# Designing a minibinder for a ribosomal subunit interface protein

The target is the ribosomal subunit interface protein from Bacteroidota, or possibly one domain of it.

Target sequence: MNVQIHSVRFDADKKLIDFVHQKLDKLTHVGDGIVNVEVYLRLDKDQERKNKISEIKLDLRRGPLFARKQSKTFEEATDLAINALKRQITKYNQKKRGA

Starting binder: SPVDYEAFFESIYELEREIEREGISSREAVRRFWRIFERFGVDVPRQAFASFMSDKYPELTDDEIEEIIS

All structures and binding effects described here come from computation, and none has been measured.

1. What does Glu10Ala/Glu16Leu do to the starting binder, the first template? Computed binding goes down. In helix 1, binder Glu10 gives up salt bridges to target Arg9 and Arg42, while Leu16 rests against target Arg68 without glutamate's charge pairing. These arginines probably prefer acidic partners. The template changes only when a step improves on it, so these mutations are dropped.

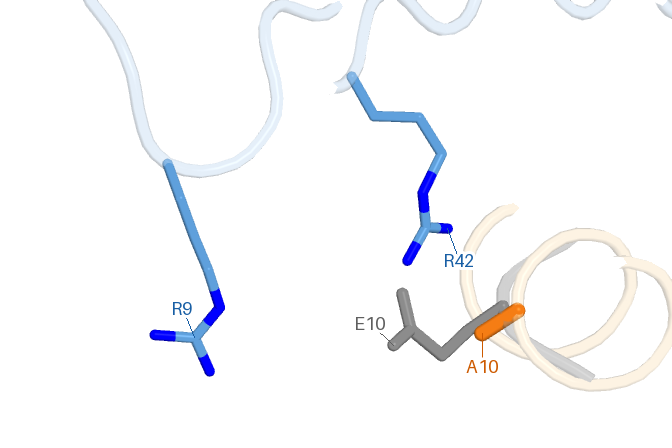
Glu10Ala beside target Arg9 and Arg42, with the old side chain gray, the new one orange and target residues blue. Throughout, dashed lines are the polar contacts of just the one model drawn; the text follows the consensus of the predictions, so the two can differ.

2. How does Phe8Ile/Phe52Val fare? Predicted affinity decreases sharply. Both binder phenylalanines lie against target Phe66, and Phe52, in helix 3, also meets target Ala67. The variant cannot be placed reliably on the target, perhaps because smaller, branched side chains cannot cover this patch as the rings do.

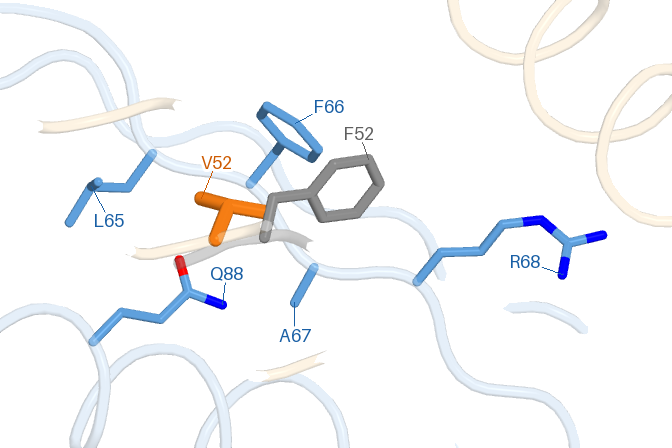
Phe52Val with target Leu65, Phe66, Ala67, Arg68 and Gln88.

3. What follows from Glu10Asp/Ile12Gln? The pair is predicted to impair binding. Binder Asp10 keeps the salt bridges to target Arg9 and Arg42, and position 12 loses only a glancing contact with target Arg68. The contacts leave the decline largely unexplained, though aspartate generally suits a helix less well than glutamate.

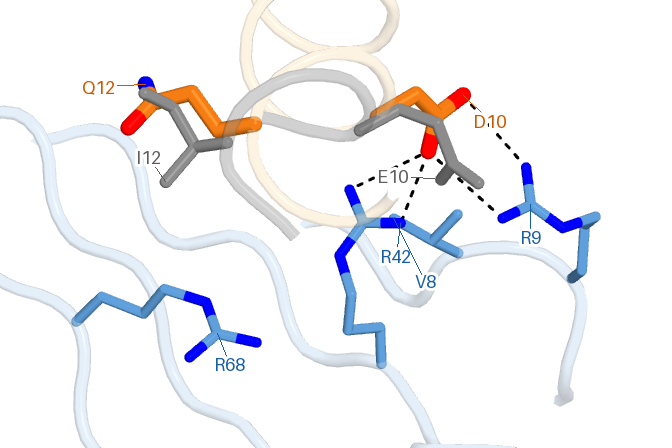
Glu10Asp/Ile12Gln near target Val8, Arg9, Arg42 and Arg68.

4. What about Glu10Leu/Arg17Pro? The calculation strongly disfavors it and finds no dependable binding arrangement. Neither new residue can form the template's salt bridges, from binder Glu10 to target Arg9 and Arg42 and from binder Arg17 to target Asp46. Proline may also distort helix 1.

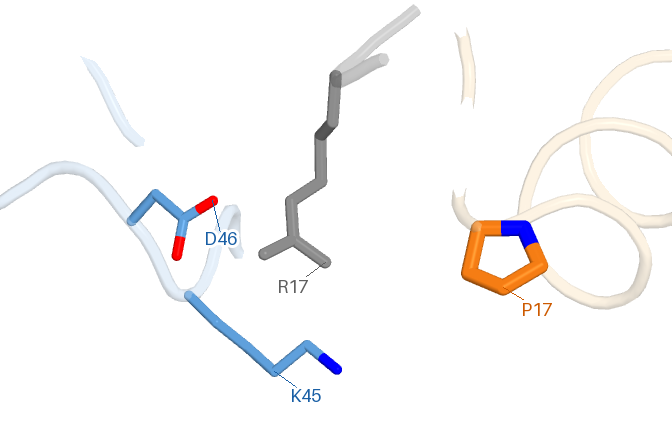
Arg17Pro, overlaid on the template's pose, near target Lys45 and Asp46.

5. Does Phe8Glu/Asp55Ser change the prediction? Computed binding goes far down, and the binder's position becomes uncertain. A charge replaces the binder ring that covers target Phe66, and serine cannot reproduce the salt bridges from binder Asp55 to target Lys69 and Arg87. Either loss could be responsible.

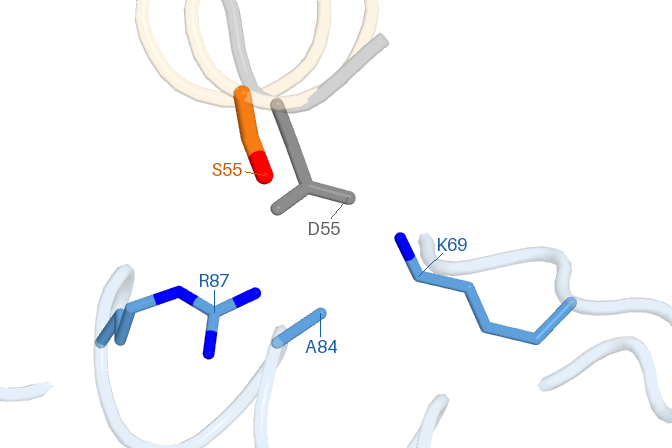
Asp55Ser, overlaid on the template's pose, near target Lys69, Ala84 and Arg87.

6. Where does Glu10Pro/Arg17Tyr land? It comes out far behind in the prediction, with no trustworthy model of the complex. The binder again sheds charges that pair with target Arg9, Arg42 and Asp46. Proline, lacking a backbone amide hydrogen, probably disrupts helix 1 as well.

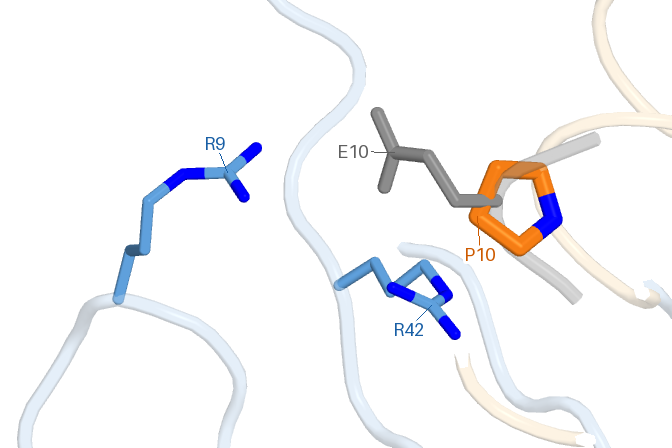
Glu10Pro with target Arg9 and Arg42.

7. What is the effect of Ala29Gly/Val44Ile? Predicted affinity is about the same, so the template stays. Binder position 29 makes no lasting contact either way. In a binder loop, Ile44 keeps valine's contact with target Pro64 and also reaches Phe66. Losses elsewhere, including binder Phe9 against target Lys57, may offset that gain.

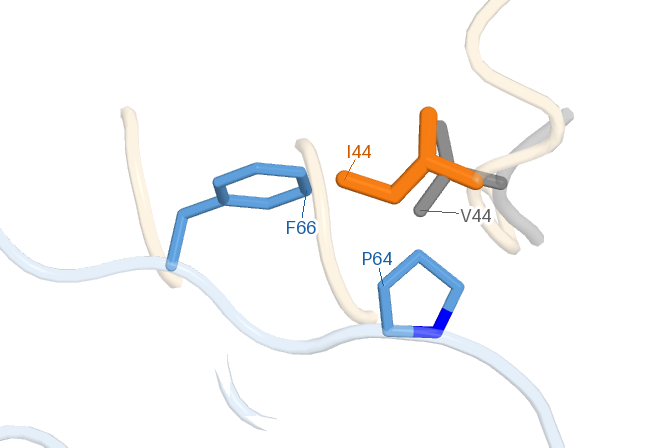
Val44Ile beside target Pro64 and Phe66.

8. How does the binder respond to Tyr13Ala/Arg17Lys? Computed binding goes up, and this variant becomes the template. Binder Arg17 pairs with target Asp46 but sits near the like charge of Lys45, whereas Lys17 bridges to target Asp44 and Asp46. Alanine gives up tyrosine's packing and hydrogen bonds, including its bond to target Asp44, which may free that aspartate for the lysine. Binder Glu6 also gains a salt bridge to target Arg9. Neither mutation is tested alone.

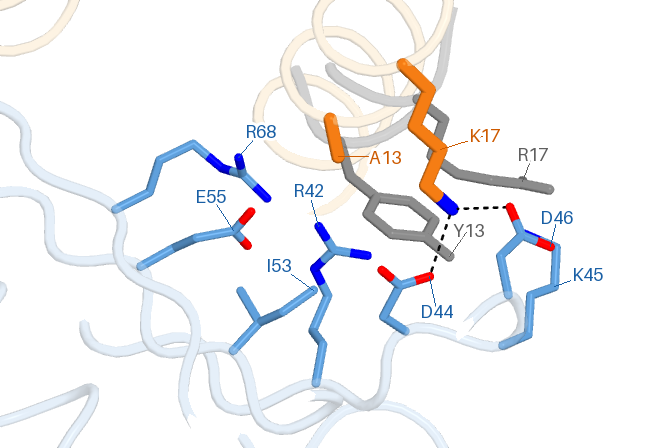
Tyr13Ala/Arg17Lys among target Arg42, Asp44, Lys45, Asp46 and Ile53.

9. What happens with Gln47Met/Asp55Tyr? Predicted affinity decreases greatly. Binder Tyr55 packs against target Arg87 and Gln88 and hydrogen-bonds to their backbone, but the salt bridges to Lys69 and Arg87 are gone. Binder Met47 stays against target Tyr92 and Lys95 while losing a hydrogen bond to Tyr92. The new contacts seem a poor substitute for the old.

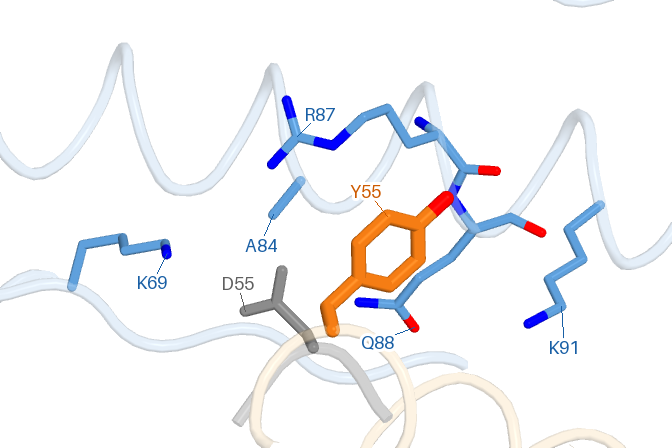
Asp55Tyr with target Lys69, Ala84, Arg87, Gln88 and Lys91.

10. How does Phe9Tyr/Lys17Met compare with the template? It is predicted to impair binding severely, leaving no reliable pose. Binder Phe9 sits among target Tyr40, Glu55 and Phe66, where an added hydroxyl may fit poorly. Methionine also removes the charge that pairs with target Asp44 and Asp46.

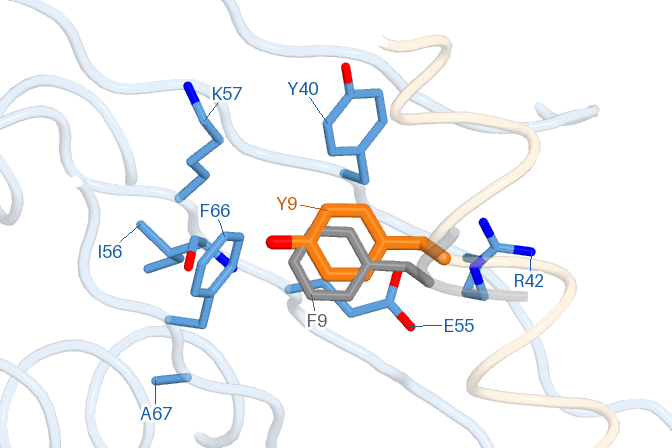
Phe9Tyr among target Tyr40, Glu55, Lys57 and Phe66.

11. What does the calculation make of Tyr5Glu/Phe9Met? The pair is heavily disfavored, and its placement is unresolved. Binder Tyr5 lies against target Tyr40, Lys57 and Phe66, sharing that surface with binder Phe9. A charged residue and a flexible chain probably cannot replace their aromatic packing.

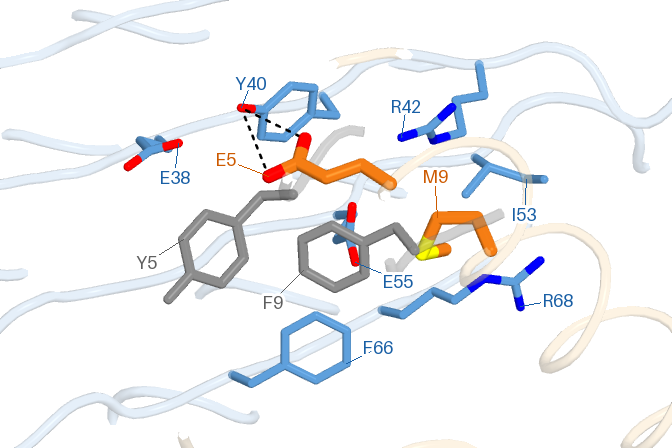
Tyr5Glu/Phe9Met near target Glu38, Tyr40, Glu55 and Phe66.

12. What comes of Glu6Val/Ser51Gly? It comes out ahead in the prediction, and both mutations enter the template. Binder Val6 loses the salt bridge to target Arg9 but stays against target Val8 and Tyr40, which may prefer a nonpolar neighbor. Binder Gly51 only grazes target Gln88, where serine packs, and binder Asp63 gains a salt bridge to target Lys95. The contacts do not single out a cause.

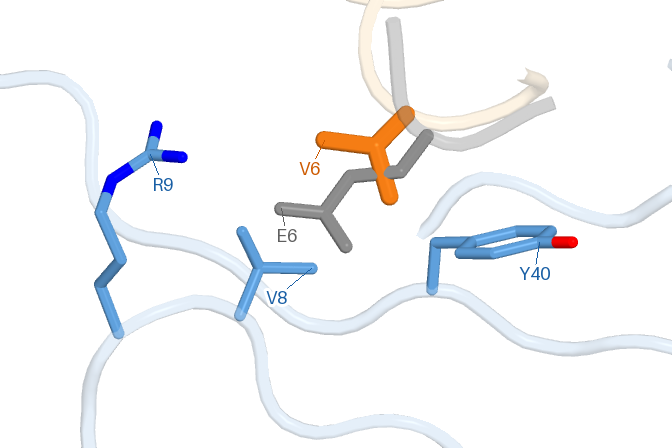
Glu6Val beside target Val8, Arg9 and Tyr40.

13. What does Lys56Ala/Asp62Glu do? Computed binding holds roughly level, and the template is unchanged. Binder Glu62, in helix 4, preserves the salt bridge to target Lys91 but not aspartate's packing there. Ala56 removes a positive charge near target Arg68, without a net benefit in this pairing.

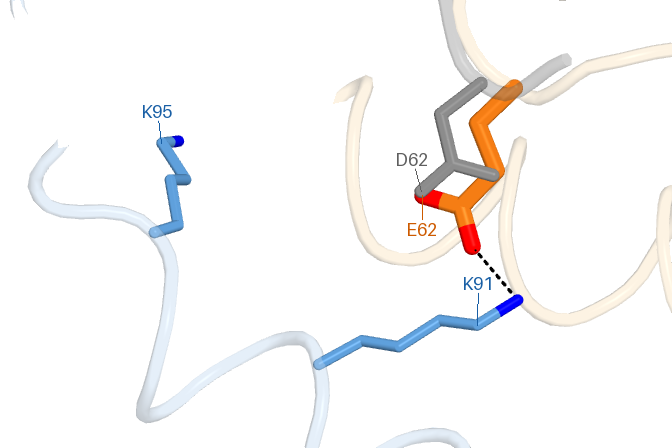
Asp62Glu with target Lys91 and Lys95.

14. How does Ala48Asn/Lys56Met turn out? Predicted affinity increases, making this the new template. Where binder Ala48 only brushes the target, Asn48 hydrogen-bonds to the backbone of target Gly63 and Pro64 and rests on Leu65. Met56 removes the like charge near target Arg68, although some packing on Arg68 and Lys95 is lost elsewhere. Since step 13 removes that charge without a gain, asparagine seems the likelier contributor, but no variant isolates it.

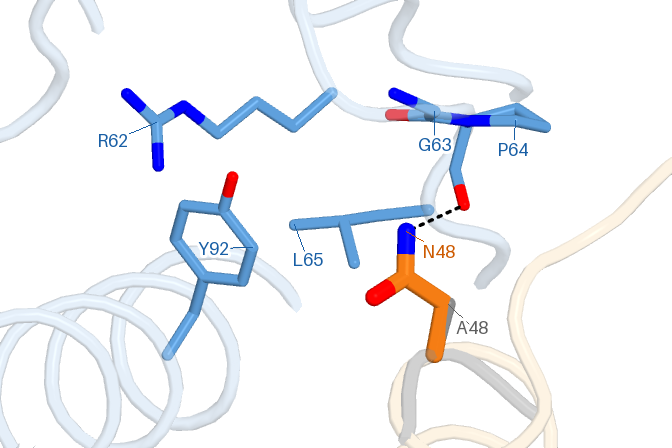
Ala48Asn near target Arg62, Gly63, Pro64, Leu65 and Tyr92.

15. What results from Tyr5Ala/Ala13Ile? Computed binding goes down steeply. Binder Ala5 still touches target Tyr40 but no longer reaches Lys57 or Phe66, and binder Phe9 also loses Phe66. Binder Ile13 adds packing on target Arg42 and Glu55, apparently too little to compensate for the thinner aromatic cluster.

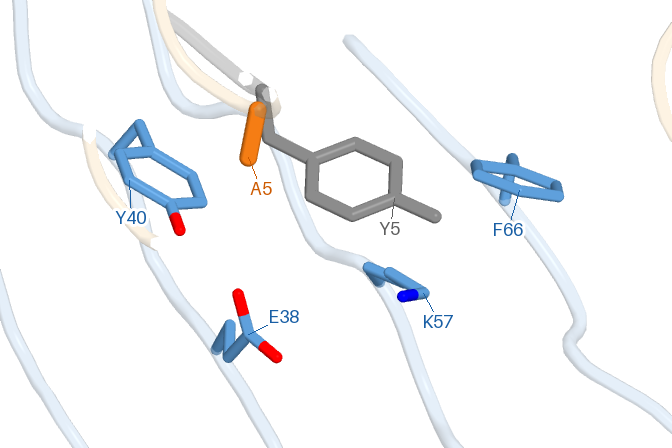
Tyr5Ala with target Glu38, Tyr40, Lys57 and Phe66.

16. Where does Phe9Ile/Phe52Leu stand? It falls far behind in the prediction, with no convincing docked structure. In the template, both binder rings meet target Phe66, and Phe52 extends to target Ala67 and Arg68. The replacements remain hydrophobic, suggesting that size or ring shape matters at one or both positions.

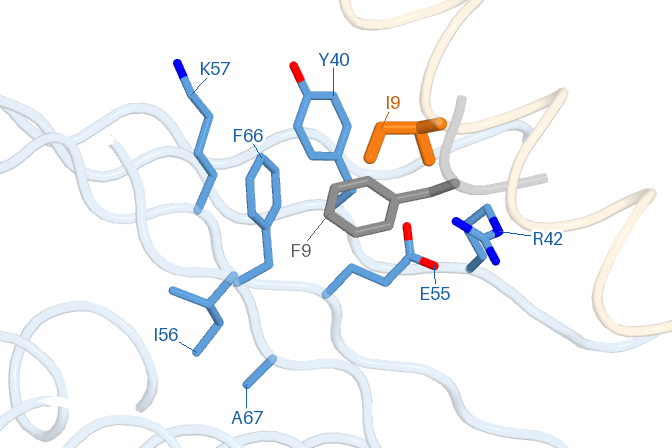
Phe9Ile among target Tyr40, Glu55, Lys57 and Phe66.

17. What happens with Phe8Ser/Asp55Ala? The calculation strongly disfavors it and cannot settle the binder's position. As in step 5, the binder loses both a ring against target Phe66 and the acid facing target Lys69 and Arg87, which small, neutral side chains are unlikely to replace.

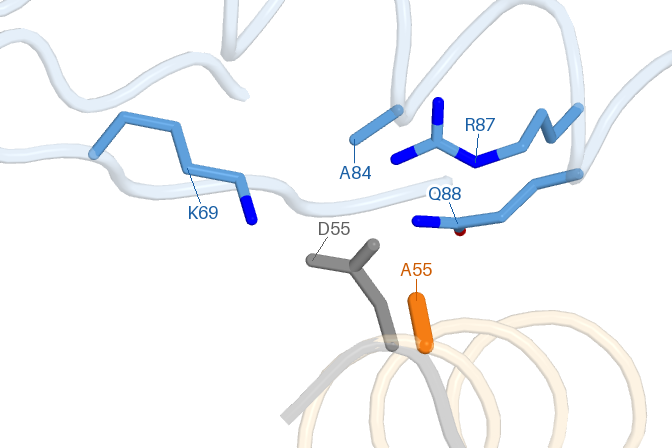
Asp55Ala, overlaid on the template's pose, near target Lys69, Ala84, Arg87 and Gln88.

The best design comes from step 14, carries Glu6Val/Tyr13Ala/Arg17Lys/Ala48Asn/Ser51Gly/Lys56Met, and is predicted to bind far better than the start.

Final binder: SPVDYVAFFESIAELEKEIEREGISSREAVRRFWRIFERFGVDVPRQNFAGFMSDMYPELTDDEIEEIIS

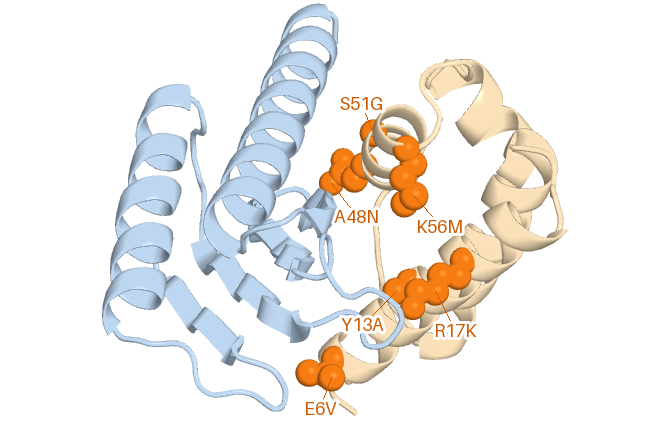
The final complex, with the target pale blue, the binder pale orange and side chains that differ from the start as orange spheres.

What does this target want from a binder? The predictions favor an aromatic cluster of binder Tyr5, Phe8, Phe9 and Phe52 around target Phe66, extending to Tyr40. At its edges they favor complementary charges: binder Glu10 for target Arg9, Glu16 for Arg68, Lys17 for Asp44 and Asp46, Asp55 for Lys69 and Arg87, and helix 4 acids for Lys91 and Lys95. The favored combinations also include a small residue at binder position 13, valine at 6, and asparagine at 48 to hydrogen-bond with the target's loop backbone.

The predictions argue against shrinking the binder's clustered rings, neutralizing its positions 10, 17 or 55, or placing proline in helix 1. Because every step pairs mutations, each single-position preference remains an inference.